The starting design is a nanobody modelled against a Hypocreales protein containing a peptidase M20 dimerisation domain. Its CDR1 and CDR3 lie on a helical surface of the target, while CDR2 reaches an adjoining loop and strand. Nothing was measured: all structures and outcomes are computed predictions.

Target: MAKQDMEKVRKVSNDHIDSQSKELQTQINKKMHENPEICWEEKIAHDSMVGYLTAAGYKVTPHAYGVETSFEATAGSGGRQIVICAEMDALPKIGHGCGHNLIATSSVAAFIGAAQALEKLKIPGRLKLLGTPAEEEGGGKALLLEKGAFKPHDQVAAAIMSHGMPKHALGV

Starting nanobody: QVQLVESGGGLVRTGGSLRLSCAASGSDLRLYLFKWYRQAPGLQREWIATIVNPGNTSYASSVEGRFTGSRENEETVYLYLNNLEPEDTAVYYCEVFVPDDARGYWGQGTQVTVSS

In silico complex, binder last:
């Protein structure tokens, strides 16, 4: 992709994310931070992100792939697919110490920004935002992979997640 | 502030059908996420369906294929219960999640009784 095309994509995406910054903070980030939920118990995280995405007009599947706290949102058409993972769970007894509320919020922001760019700039491609529960202790991505969340594999160009370092690994 | 009223329960024989309704009232908020739960005597409340718009309705495996959720409008959803069995006997509850409040609101429930 040419440098000028990437600048257009980035501008459309960033402008849309900026227009949604208060909603992203108040409906998702703050609610997840104030309501930490451990593995497989991410009801508030699930409902907050599903609620935001459906109110914003995206097509959402709650409880996706037979996983009660997972969800999936999709956008775009044609081309290959990019999967963005929104990590949902908190660590026991210390809350979102690994920043999963920030990871989830930034993943939703990335999804809505990219979706806007695909539409406005007429770029063929598909996006999936996948809510992944139990990241700290339960292997939620592995379960979703087993259930087919990343199929067909030859049509998926990338799967993207933000990753926070565990606090013990950072020494802080 | 948001109030939900479930209705449409009753007594039905095995193999029968019912339509449950969930109507929200007492609020001018937009309502996007409805859930159905049920609670049989002595058991914990069980999630059975989540209805979104736009998007796909999701079902618990215990009811998939027999129950169908649909949304009438912003404030009302239905749950169609088909091929009912005695094990479906329960109080059925509706919850609505209100994004601006980031919380759910519950109804009082409607009784479904399935006789042999």
């Amino acid at each position: 992709m040419a440098k000028q095309d990437m600048e257009k994509v980035r501008k459309v995406s960033n402008d849309h994310i900026d227009s949604q910054s208060k909603e992203l903070q108040t409906q998702i980030n703050k609610k997840m931070h104030e309501n930490p939920e451990i593995c497989w118990e991410e009801k508030i995280a699930h409902d907050s992100m599903v609620g935001y995405l459906t109110a914003a007009g995206y097509k959402v599947t709650p409880h996706a792939y037979g996983v009660e706290t997972s969800f999936e949102a999709t956008a775009g058409s044609g081309g290959r697919q990019i999967v963005i993972c929104a990590e949902m769970d908190a660590l026991p007894k210390i809350g979102h110490g690994c920043g999963h509320n920030l990871i989830a919020t930034s993943s939703v922001a990335a999804f809505i920004g990219a979706a806007q760019a695909l539409e406005k700039l007429k770029i063929p491609g598909r996006l999936k935002l996948l809510g992944t529960p139990a990241e700290e202790e339960g292997g939620g991505k592995a379960l979703l992979l087993e259930k087919g969340a990343f199929k067909p594999h030859d049509q998926v160009a990338a799967a993207i997640m933000s990753h926070g370092m565990p606090k013990h690994a950072l020494g802080v | 502030q948001v109030q939900l009223v479930e209705s449409g329960g009753g007594l039905v024989r095995t193999g029968g059908s019912l339509r449950l309704s969930c109507a929200a009232s007492g609020s001018d908020l937009r309502l996007y996420l409805f859930k159905w739960y049920r609670q049989a005597p002595g058991l914990q409340r069980e999630w059975i369906a989540t209805i979104v718009n736009p998007g796909n309705t999701s079902y618990a495996s215990s009811v998939e294929g027999r129950f169908t959720g649909s949304r009438e409008n912003e404030e009302t959803v239905y749950l169609y219960l088909n091929n009912l069995e005695p094990e479906d006997t329960a109080v059925y509850y509706c919850e609505v999640f209100v994004p601006d409040d980031a919380r759910g609101y519950w109804g009082q429930g409607t009784q479904v009784t399935v006789s042999s």

Numbering is sequential along each chain, and residues are the nanobody's unless marked as the target's. Initially, K35 and E95 form salt bridges with target D47 and K43, respectively, and T50 hydrogen-bonds to target H63.

Trial 1 makes G55Y in CDR2, where the glycine grazes target K59 and V60. The variant is expected to be a far weaker binder. No reliable pose emerges, perhaps because the loop cannot accommodate a rigid aromatic ring.

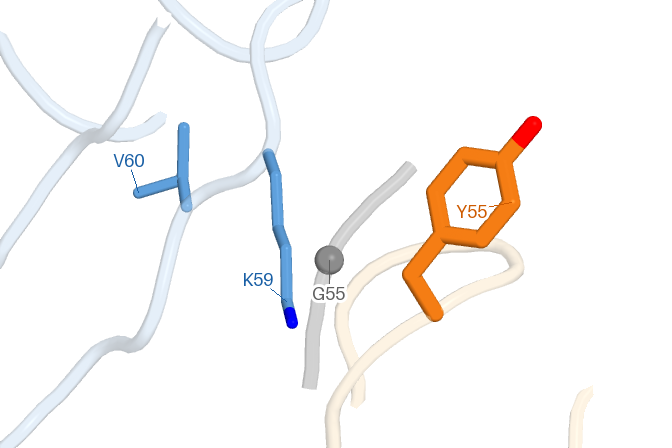
G55Y beside target K59 and V60, with the old residue gray, the new orange and the target blue. Only one of the repeated predictions is pictured each time, with dashes for its possible hydrogen bonds; the text follows the consensus of the predictions, so the two can differ.

Trial 2 combines G55R+S58A+P99L. S58 rests on target P62 and H63 and hydrogen-bonds to the former's backbone, while P99 skims target Q27 and G51. This ranks better and becomes the best design so far. R55 finds no stable partner, and A58 keeps the packing without the hydrogen bond. L99 lies against target Q27, G51 and Y52, and N56 gains a hydrogen bond to the target V60 backbone. Leucine's greater nonpolar reach may help, though no substitution is isolated.

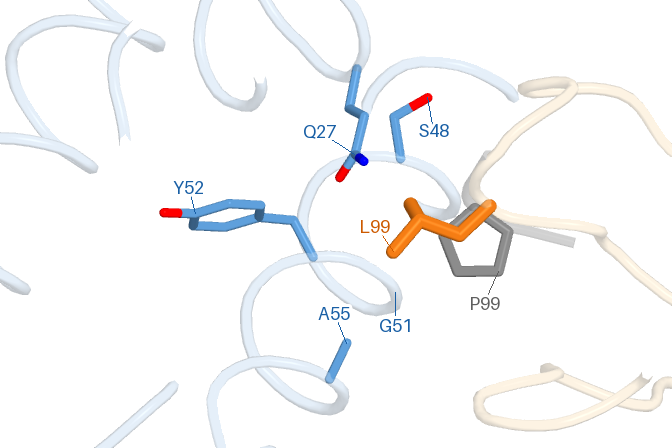
P99L with target Q27, G51 and Y52.

Trial 3 tests L31E+T50I+N56S. L31 brushes target A55, T50 packs against target P62 and H63, and N56 bonds to the target V60 backbone. A large predicted loss follows, with no dependable pose. Isoleucine lacks the hydroxyl for bonding to target H63, and serine may be too short to replace asparagine.

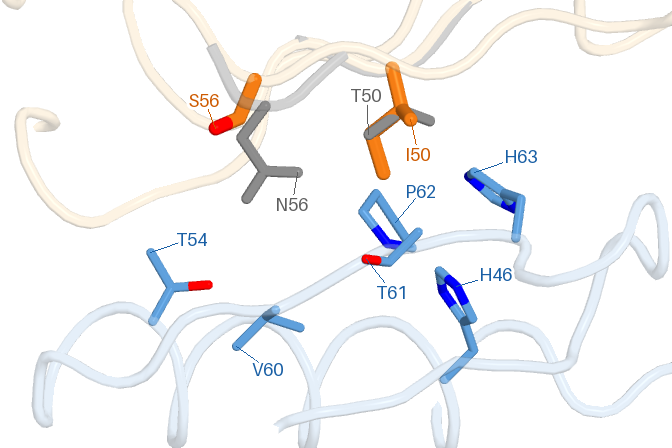
T50I and N56S, overlaid on the earlier pose, near target V60, P62 and H63.

Trial 4 makes N56L alone, at the residue bonded to the target V60 backbone. It is predicted to bind more weakly. Leucine settles against target P62 instead, suggesting that nonpolar contact cannot replace the amide's hydrogen bond.

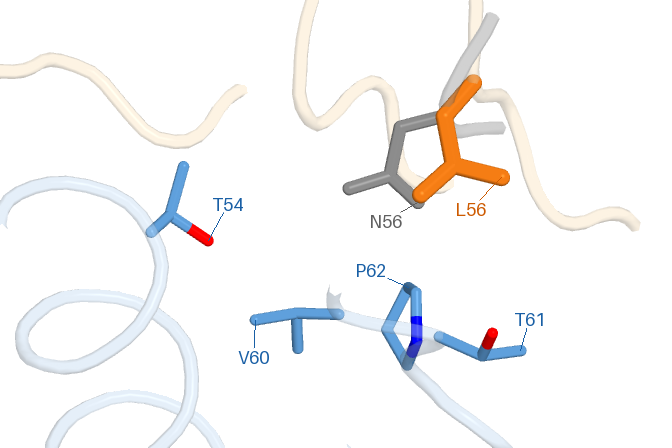
N56L near target V60 and P62.

In trial 5, L33K+N56L+F97H changes that asparagine again, along with L33, which touches target V50, and F97, which covers target D47 and S48. The design ranks far worse and cannot be placed with confidence. The loss exceeds that of N56L alone, so making one or both hydrophobic contacts polar probably adds a cost.

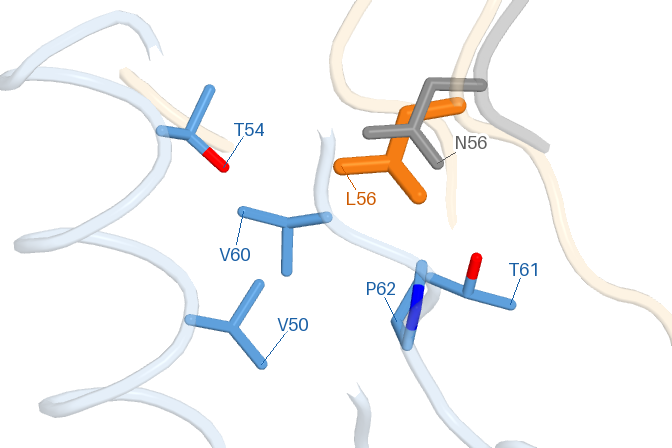
N56L, superposed on the earlier pose, near target V60 and P62.

Trial 6, L31M+T50G+N56D, revisits the residues facing target A55, H63 and V60. It is a much poorer predicted binder, and its placement is uncertain. Glycine removes the threonine's packing and hydroxyl, while aspartate cannot donate a hydrogen bond as asparagine does; either could matter.

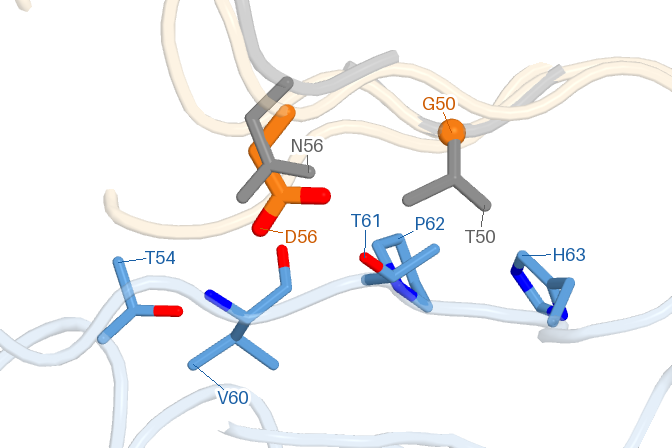
N56D and T50G, laid onto the earlier pose, with target V60, P62 and H63.

Trial 7 pairs L33I+T50P, altering contacts with target V50 and with target P62 and H63. Binding is predicted to be far weaker, with no convincing pose. Proline loses the hydroxyl and may distort the nanobody's strand, so the milder isoleucine substitution cannot be judged separately.

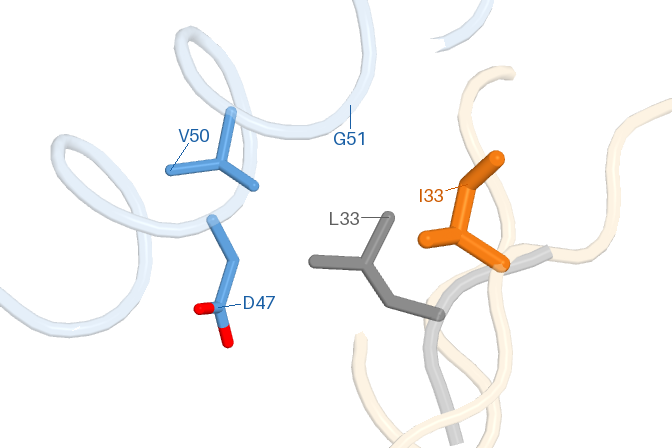
L33I beside target D47, V50 and G51.

Trial 8 introduces A58S+L99F. A58 sits against target P62 and H63, and L99 against target Q27, G51 and Y52. The result is a large predicted loss, without a settled pose. Since serine was present in the starting design, the likelier cause is a phenylalanine too bulky to fit against the helix.

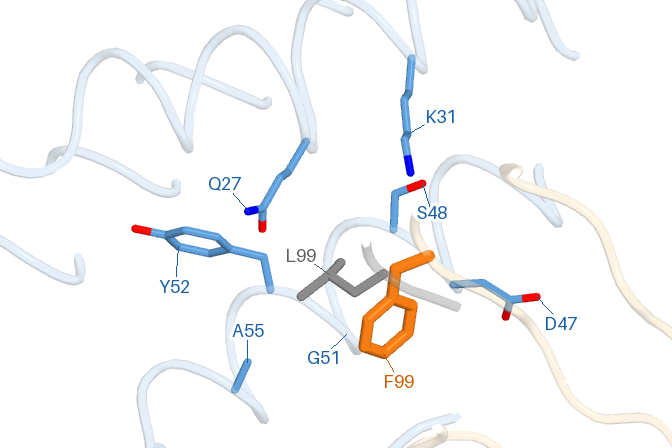
L99F with target Q27, G51 and Y52.

Trial 9 makes T57K+G104Y, at positions with no lasting target contact. The variant is expected to be a stronger binder, and both substitutions are carried forward. K57 only grazes target P62, but Y104 spreads over target K43, I44 and D47, hydrogen-bonding to the K43 backbone and to D47. Tyrosine plausibly suits this patch by offering both a ring and a hydroxyl, although it was not tested alone. N56 also gains contacts with target T54 and V60, while W47 loses one with target E68.

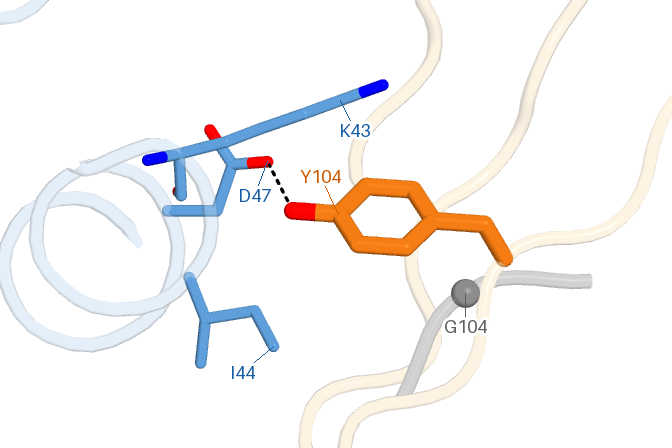
G104Y with target K43, I44 and D47.

Trial 10, F97R+D101Q+Y104V, replaces the rings lying on target D47 and its neighbors, plus an aspartate that skims target K31. It ranks far worse, and no trustworthy pose is found. Arginine might pair with target D47, but losing both aromatic surfaces probably outweighs any such benefit.

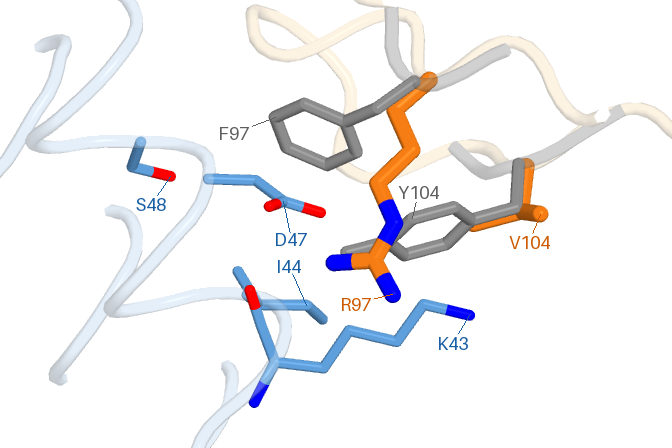
F97R and Y104V, overlaid on the earlier pose, near target K43, I44, D47 and S48.

Trial 11 makes Y32S in CDR1. This tyrosine initially touched target A55 but now has no steady partner. The outcome is a predicted gain, and the variant becomes the best design so far. Serine makes no stable contact either, and L99 loses one with target S48, so the contacts do not explain the gain.

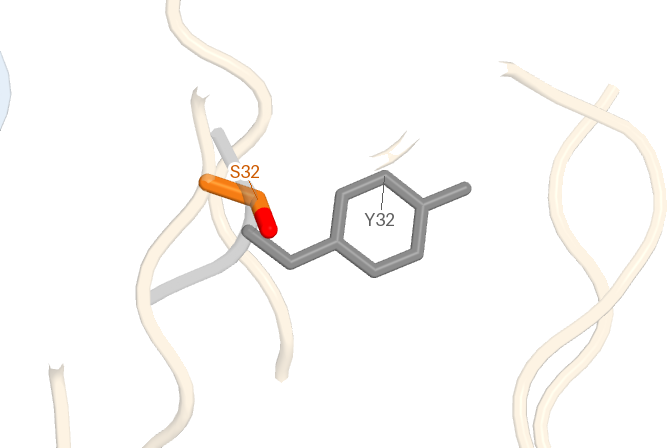
Y32S, with no target residue close enough to draw.

Trial 12 tests D100L, whose original residue bonds through its backbone to target K31. Predicted binding is essentially unchanged, and the aspartate stays. Leucine preserves the bond and adds packing against target Q27, suggesting that the main chain matters more here than the side chain.

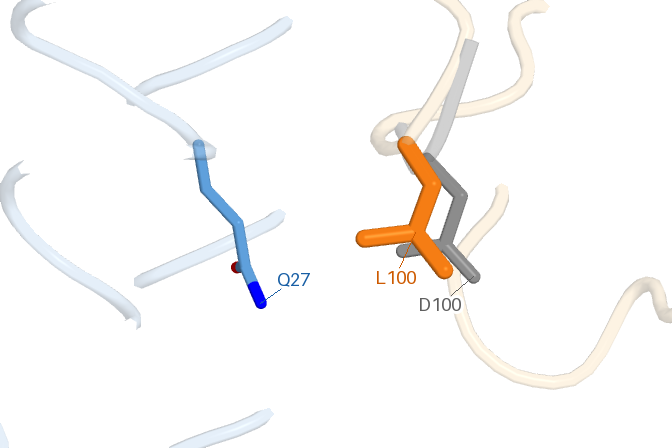
D100L beside target Q27.

Trial 13 combines T50S+N53T+K57H. T50 contacts target P62 and H63, N53 rests on target T54, and K57 brushes target V60 and P62. The design is predicted to bind much more weakly. S50 keeps the hydrogen bond to target H63 but loses the packing, T53 only grazes its partner, and H57 has none. R55 also releases target K59. Threonine's methyl group may therefore matter at position 50, though the losses are spread across CDR2.

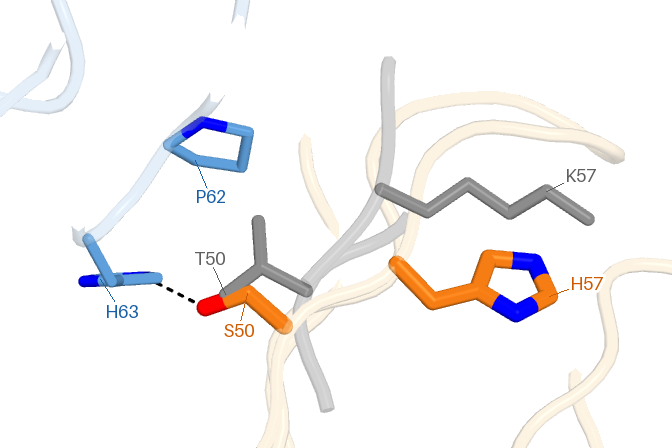
T50S and K57H near target P62 and H63.

Trial 14 makes N56W+L99F+Y104R. N56 now hydrogen-bonds to target T54 and the backbones of target Y58 and V60, L99 rests on target G51, and Y104 covers target K43, I44 and D47. A large predicted loss results, with no credible pose. Tryptophan probably cannot reproduce the amide's network, phenylalanine may crowd the helix, and arginine brings positive charge near target K43.

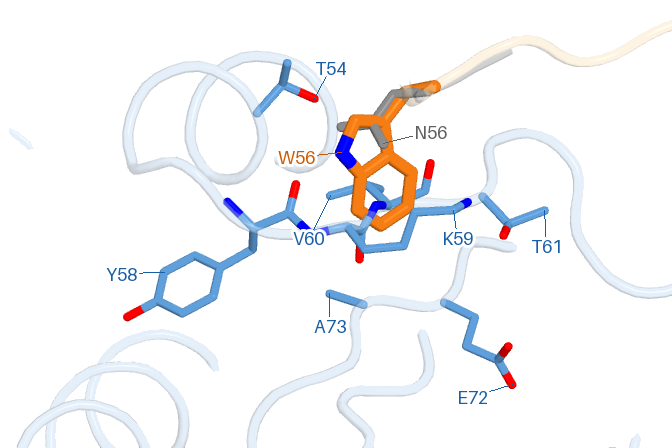
N56W, superposed on the earlier pose, near target T54, Y58 and V60.

Trial 15 tests R55K+K57I+L99P. R55 bonds to the target G57 backbone and contacts target K59, K57 skims target V60 and P62, and L99 lies on target G51. This is a poorer predicted binder. K55 and I57 lack stable contacts, and P99 trades packing for a backbone bond to target K31. T50 and N56 lose contacts too, suggesting that CDR2 loosens.

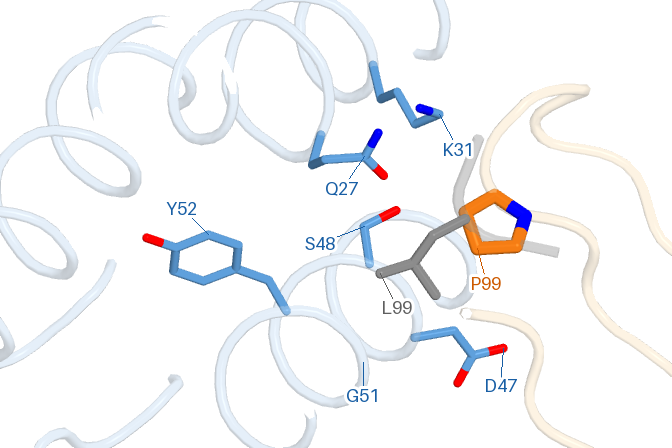
L99P near target K31 and G51.

The best design overall comes from trial 11 and carries Y32S+G55R+T57K+S58A+P99L+G104Y. It ranks far better than the start, with moderate confidence in its predicted interface.

Final nanobody: QVQLVESGGGLVRTGGSLRLSCAASGSDLRLSLFKWYRQAPGLQREWIATIVNPRNKAYASSVEGRFTGSRENEETVYLYLNNLEPEDTAVYYCEVFVLDDARYYWGQGTQVTVSS

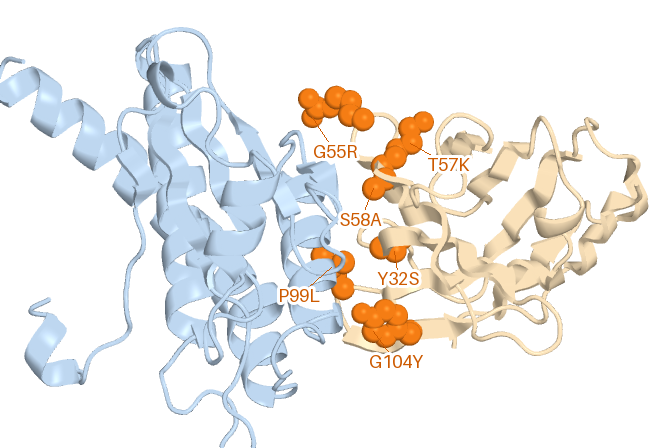
The final complex, with the target pale blue, the nanobody pale orange and substituted side chains as orange spheres.

The predictions favor hydrophobic and aromatic cover for the target's helix: L33 on target D47 and V50, F97 on target D47, L99 on target G51, and Y104 across target K43, I44 and D47, with the K35 and E95 salt bridges retained. Along the target's loop and strand, they favor compact polar side chains, chiefly N56 for backbone hydrogen bonds and T50 for both bonding and packing at target H63, supported by R55 and A58. Position 100 tolerates leucine, and position 32 does better with serine than tyrosine. The clearest substitutions to avoid are G55Y and N56L, each a predicted loss on its own. Replacing T50, enlarging L99 to phenylalanine and removing the rings at 97 and 104 also appear unfavorable, although that evidence comes only from combined substitutions.